Replacements in a minibinder against bacterial aminopeptidase II

The binder covers a broad surface of a bacterial aminopeptidase II, from peptidase family M29, formed by helices, strands and loops that carry a mix of aromatic, polar and charged side chains. The starting design has 67 residues and two helices. All structures and changes in binding described here are computed, and none is measured.

Target sequence: MKDFRLEKLASLLVNYSTKVKPGDFVFIMGQEVAIPWIKAVTREVLRVGGHPESLITSDEIEEEILKISTIEQLRENNFLMEQMMGKADVFLFGWGNSNVKGFSNIDPMRIQERQKGNKAWRKLYSGRTGTGDLRWCGTQFPTIADAQEAAMSLSEYEDFVYAAGLLDSEDPSARWEKINEEQNRWVRYLEGKKELYFRTTDTDLKVRVDGRRWISCAGTENFPDGEIFSTPLINGVDGHVRFTFPAIYKQRSVEDVRLEIKEGKIVKAHAAKGEDFLHSALDTDEGSRYFGEIAIGTNYGIKQFTSNTLFDEKIGGTFHMAAGDAPKETGGENESVIHWDMICDMRQGGEITADGECFYKDGAFITEVLKE

Starting design: RSPFRAFYQFFKQQMQRFMRAMLEEFEEDNEDNDDDNEDDDEEYEELMEQLDRMWDGFEKWFKELER

Computed backbone of the complex, before any changes:
Amino acid sequence: MKDFRLEKLASLLVNYSTKVKPGDFVFIMGQEVAIPWIKAVTREVLRVGGHPESLITSDEIEEEILKISTIEQLRENNFLMEQMMGKADVFLFGWGNSNVKGFSNIDPMRIQERQKGNKAWRKLYSGRTGTGDLRWCGTQFPTIADAQEAAMSLSEYEDFVYAAGLLDSEDPSARWEKINEEQNRWVRYLEGKKELYFRTTDTDLKVRVDGRRWISCAGTENFPDGEIFSTPLINGVDGHVRFTFPAIYKQRSVEDVRLEIKEGKIVKAHAAKGEDFLHSALDTDEGSRYFGEIAIGTNYGIKQFTSNTLFDEKIGGTFHMAAGDAPKETGGENESVIHWDMICDMRQGGEITADGECFYKDGAFITEVLKE
Amino acid sequence: RSPFRAFYQFFKQQMQRFMRAMLEEFEEDNEDNDDDNEDDDEEYEELMEQLDRMWDGFEKWFKELER
């Protein structure tokens, strides 16, 4: 049976997310398990007149390299990636694991040394995306291994992943264009506001954002997507918050996080599970007890927590805050070596006001506010 | 606008997932062992230290790229 959602995903990535044009050099990368996705994207790139080139990788080959190489060999420059990132107009990456534990008996130090060979291409990526010469989008391809990690059958996981992309709809690209337009209207509404006030069960939190910029994330770089975000003033957060979902940082999950904040600083932190790690992470540096990000998830196709932050942060009806480092494009100033996103459910009684005007209730935006 | 945030978020999630998988494999291998094995405790602490260093290297590397 043909799954039309995969063809719709390919069309969306090529035509909406990255807007491939005739003559564009399109670099397509994915693992062996994701060949169906690579084929679908290749067909669409050809249909629009682009030039596709693909790199198919194998974790089994990478495992051999990690086990056998000398340290000098591990550090060798990734020449192929450097050439591709230096020349591509578009980079499309489909992630999907054939075995989520494929490197579990590899010494982490060797993996770290291997990453040093990626310095050149990552610098090209950063520079060329910054100038607009390179566009990119990454997306999830559902695999059996990833489904097992999510405690789902492959069919259930496919439905979850494709629903998060609104790929069940008749015209997903039109849906995402509309989402982008709606998010930009909310960005414009929030620009110029000075203070947000979040209230829900065990949460009473004021967040000052005066002078900060708001950014819309509507599937043009990570797909699926769905959030709008900004940064609080360093000293502009006051009150208390309970983060409803497990907070994932590094290899740890911390549950039932409760914070008290005074003049931007987290002054008390508790958790039902993982409290010692919570304290350790928040004591990493001066900036780790201040917030660097405030965001509202806008993807109502994502309904459940999965411990994958690329999906979890987008759940429609939630907000999240990041302890630590602030993104620069918002005008944020906090500096830290950490950036730890924690998510609060607003779907049952949650309310957000901007300078005293309620624009969000029960996990939903109040569209009438925009027309007033 | 900085395209760096989206790239960082993606690789951050992949790194977290990888590190959790390594820790889970270690814990599964040791579920049936005797409680008083001091070598297992030392191995766990060493693994945790290595994962922390790997993460710190990753974060430092991304901050250098912002320049």

Each design is made from the best design so far and compared with it.

Design 1. With M48→K in the binder's second helix, predicted affinity is about unchanged. The methionine rests against target Q251 and R252, whereas the lysine gives up that packing and brings a positive charge near R252. Neither change appears to cost much, which suggests that this contact contributes little. The starting design remains the best so far.

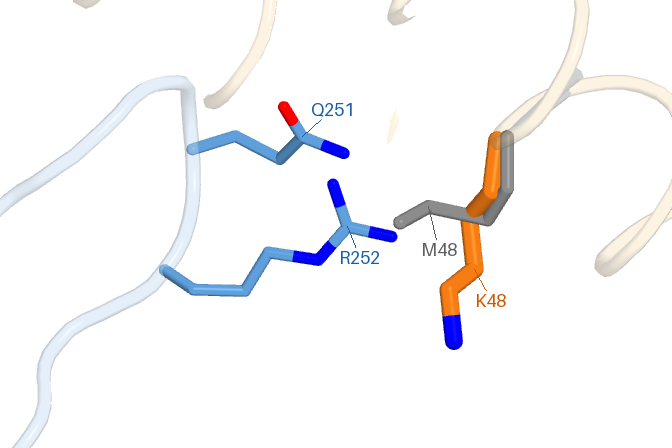
M48→K beside target Q251 and R252, with the old side chain in gray, the new one in orange and target residues in blue. These views use one predicted model apiece and draw its polar contacts as dashes; only those that persist from model to model count as bonds in the text.

Design 2. S2→T, in the binder's N-terminal loop, ranks about level with the starting design. The serine touches target E329. Threonine keeps the hydroxyl and adds a methyl group, and it instead lies against target I215 and F229 and hydrogen bonds to E221. The new contacts bring no net advantage, and the replacement is not kept.

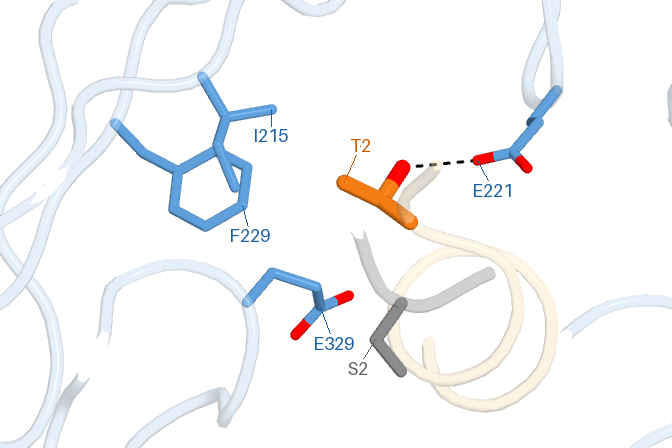
S2→T with target I215, E221, F229 and E329.

Design 3. M22→P in the first helix and M54→R in the second together give a far lower predicted affinity. Both methionines lie against target P108, and M54 also meets I111 and Q112. The new complex cannot be placed reliably, so any explanation is an inference. Proline may disrupt the helix, and arginine may be poorly suited to a largely nonpolar patch, but their effects cannot be separated. Both are dropped.

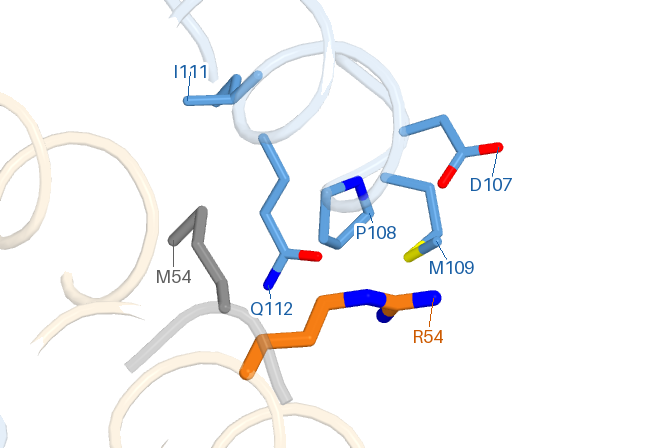
M54→R with target D107, P108, M109, I111 and Q112.

Design 4. M22→F, in the first helix, leaves predicted affinity essentially the same. Where methionine reaches only target P108, the aromatic ring also covers F103, S104 and I106. Elsewhere, binder R20 gains a salt bridge to target E149, while binder Q16 loses a hydrogen bond to the backbone of target K250. The site seems to have room for a larger nonpolar group without rewarding it, and M22 stays.

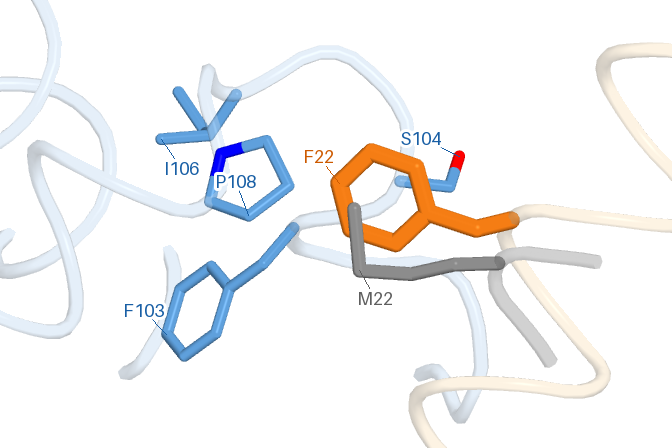
M22→F with target F103, S104, I106 and P108.

Design 5. Predicted affinity falls when S2→P in the N-terminal loop is combined with L47→Q in the second helix. Beforehand, S2 touches target E329 and L47 has no consistent contact with the target. The new binding geometry is too uncertain to interpret. Proline could restrict the loop, or glutamine could remove nonpolar packing within the binder, but neither idea is tested alone. The pair is discarded.

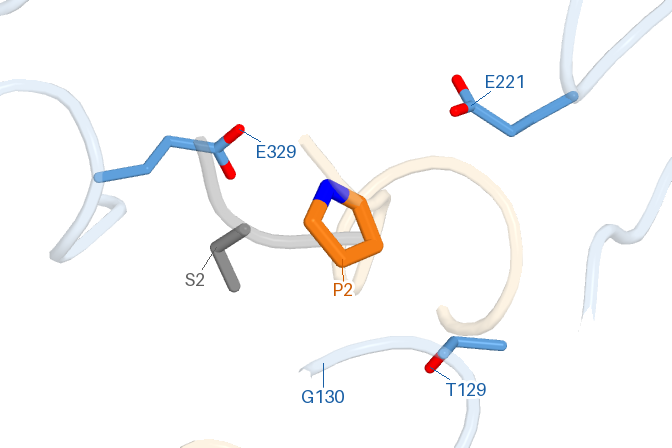
S2→P with target T129, G130, E221 and E329.

Design 6. R20→Y, in the first helix, ranks lower than the starting design. The arginine lies along target Q251, and tyrosine exchanges its flexible, charged side chain for a neutral ring. No dependable arrangement of the complex emerges, so the contacts do not explain the loss. R20 is retained.

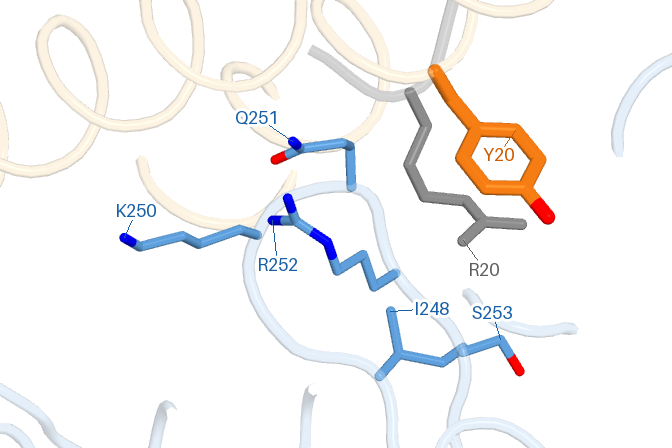
R20→Y with target I248, K250, Q251, R252 and S253.

Design 7. With Q50→K in the second helix, predicted affinity rises. The glutamine only leans on target P108. Lysine preserves that contact and adds a salt bridge to the neighboring D107, probably because its long aliphatic stem can lie against the proline while its amine reaches the acid. Binder R1 and R20 also gain salt bridges, to target E221 and E149, although binder D52 loses one to target K250. This becomes the best design so far.

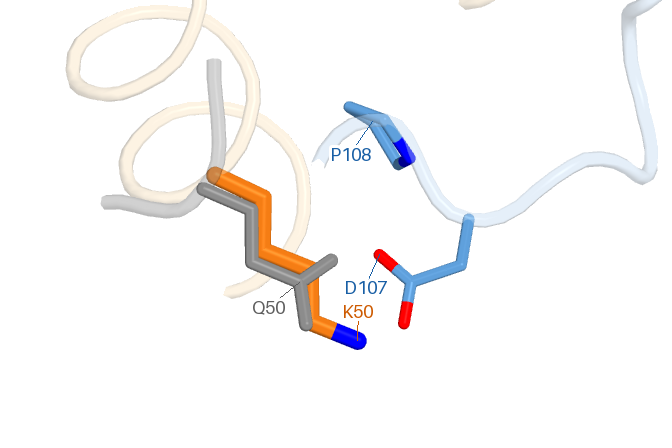
Q50→K with target D107 and P108.

Design 8. F7→M in the first helix and M54→L in the second jointly increase predicted affinity. In the best design so far, F7 contacts target W121 and Y125, and the more flexible methionine reaches W136 as well. Leucine at position 54 keeps the contacts with target P108 and I111 and adds Q112. Both sites stay nonpolar and may simply be better fitted, though neither replacement can be credited alone. Both are carried forward with K50.

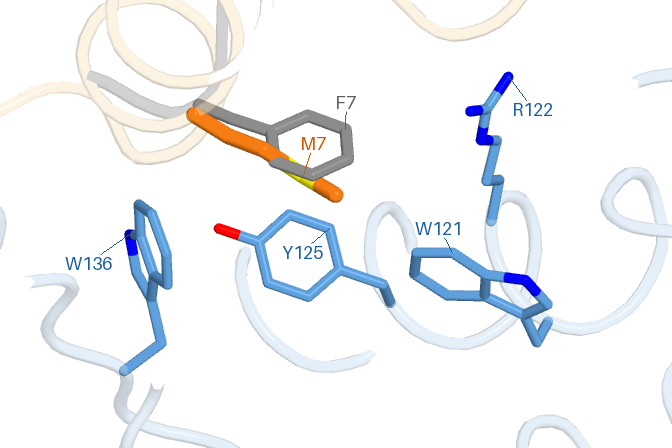
F7→M with target W121, R122, Y125 and W136.

Design 9. R20→W in the first helix, together with R67→W at the C terminus, leaves predicted affinity about where it was. Position 20 moves from target Q251 to I248 and S253. Position 67 trades a hydrogen bond to the backbone of target G127 for contact with P327 and H339, a hydrogen bond to D325 and a backbone pairing with K328. Meanwhile, binder Q16 loses its contact with target Y249 and its hydrogen bond to K250. Gains and losses may cancel, and design 8 remains the best so far.

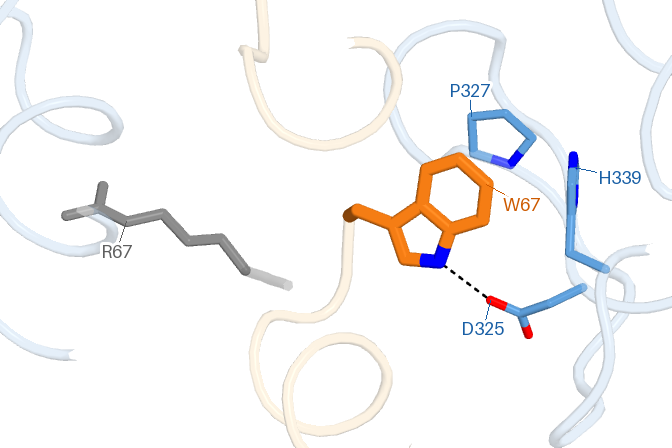
R67→W with target D325, P327 and H339, shown with the old binder laid onto the new pose.

Design 10. Predicted affinity is higher with F11→E in the first helix. The phenylalanine makes no lasting contact with the target, whereas the glutamate forms a salt bridge with target R122. The likely benefit is that a position with no partner now complements a nearby charge. The N terminus also rearranges, with binder R1 taking over from R5 at target E227 and F229. E11 joins the best design so far.

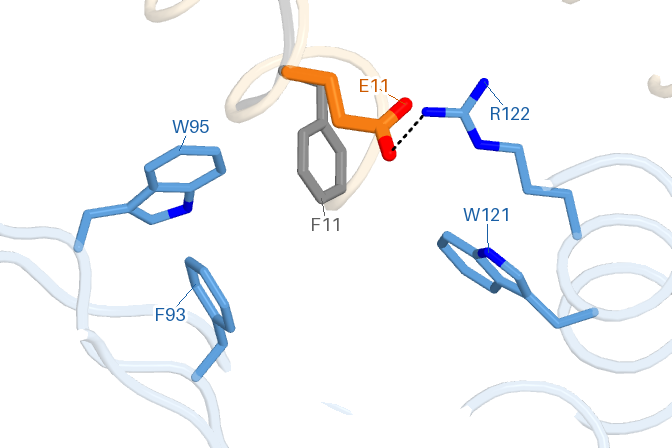
F11→E with target F93, W95, W121 and R122.

Design 11. F10→I, in the first helix, decreases predicted affinity. The phenylalanine occupies a pocket lined by target W95, W136, G138, T139, N222 and L310. Isoleucine still meets the tryptophans and L310 but no longer reaches G138, T139 or N222, and binder R1 loses its hold on target E227 and F229. The smaller, branched side chain appears to underfill a site suited to a flat ring, so F10 stays.

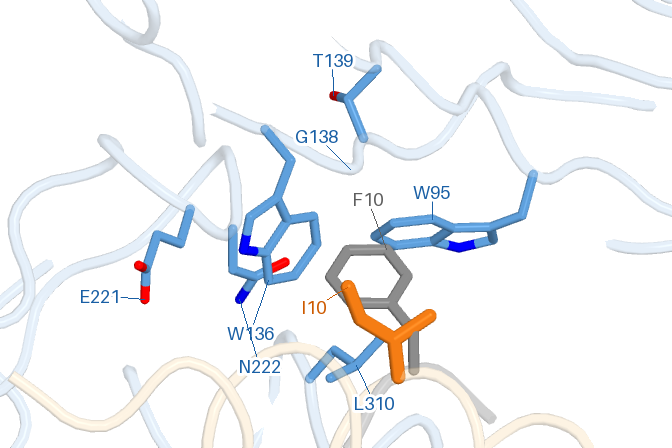
F10→I with target W95, W136, G138, T139, E221, N222 and L310.

Design 12. F4→V and F18→I, both in the first helix, give a design that ranks higher. Valine keeps the contacts of F4 with target Y125 and S126, while isoleucine keeps target F103 but loses I111. Binder M22 newly reaches target I106, and binder E25 reaches target N105. Smaller side chains may let the helix settle more closely, but the direct contacts do not account for the gain, and the replacements are not tested separately. Both are kept.

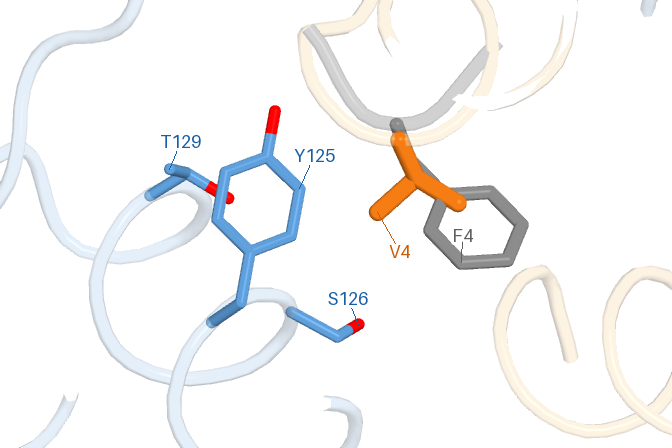
F4→V with target Y125, S126 and T129.

Design 13. R5→E in the first helix and F58→N in the second produce no clear change in predicted affinity. R5 lies against target P327, and the glutamate instead sits near the like charges of target E293 and E329. F58 only grazes target Q115, to which the asparagine forms a hydrogen bond. That bond, and a new salt bridge from binder R1 to target E293, may offset the repulsion. Neither replacement is carried forward.

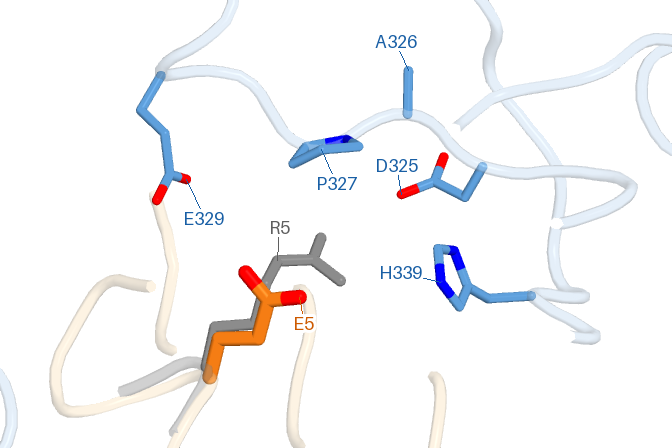
R5→E with target D325, A326, P327, E329 and H339.

Design 14. With R20→K in the first helix, predicted affinity holds steady. Arginine rests on target Q251, whereas lysine keeps the positive charge but makes only glancing contact with Q251 and E149. Close packing against Q251 therefore seems dispensable at this position. R20 is retained.

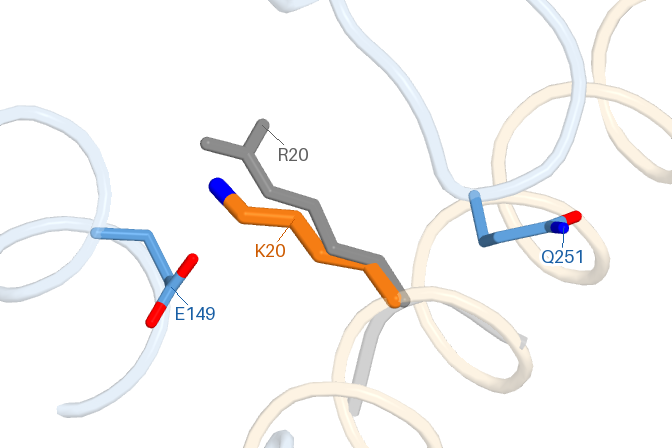
R20→K with target E149 and Q251.

The best design overall is design 12, which carries F4→V, F7→M, F11→E, F18→I, Q50→K and M54→L. Its predicted affinity is far higher than that of the starting design, and its interface is modelled with confidence.

Final design: RSPVRAMYQFEKQQMQRIMRAMLEEFEEDNEDNDDDNEDDDEEYEELMEKLDRLWDGFEKWFKELER

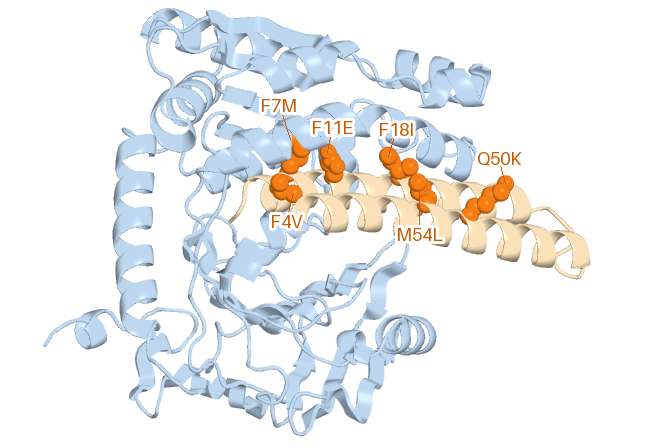
The final complex, with the target in pale blue, the binder in pale orange and side chains that differ from the start as orange spheres.

Against this target, the predictions favor a phenylalanine at binder position 10, filling the pocket around target W95 and W136. They also favor charges placed beside opposite ones, with an acid at binder position 11 for target R122 and a lysine at position 50 for target D107. Moderately sized nonpolar residues suit binder positions 4 and 7, near target Y125, and positions 18 and 54, near target F103 and P108, although this evidence comes from paired replacements. Binder Q13, Q16 and W55 supply hydrogen bonds to target T309, K250 and Y249 in the final model, but their importance is untested.

The predictions disfavor isoleucine at position 10, tyrosine at position 20, and the pairs P22 with R54 and P2 with Q47. Extra contact alone, as with T2 or F22, brings no predicted gain.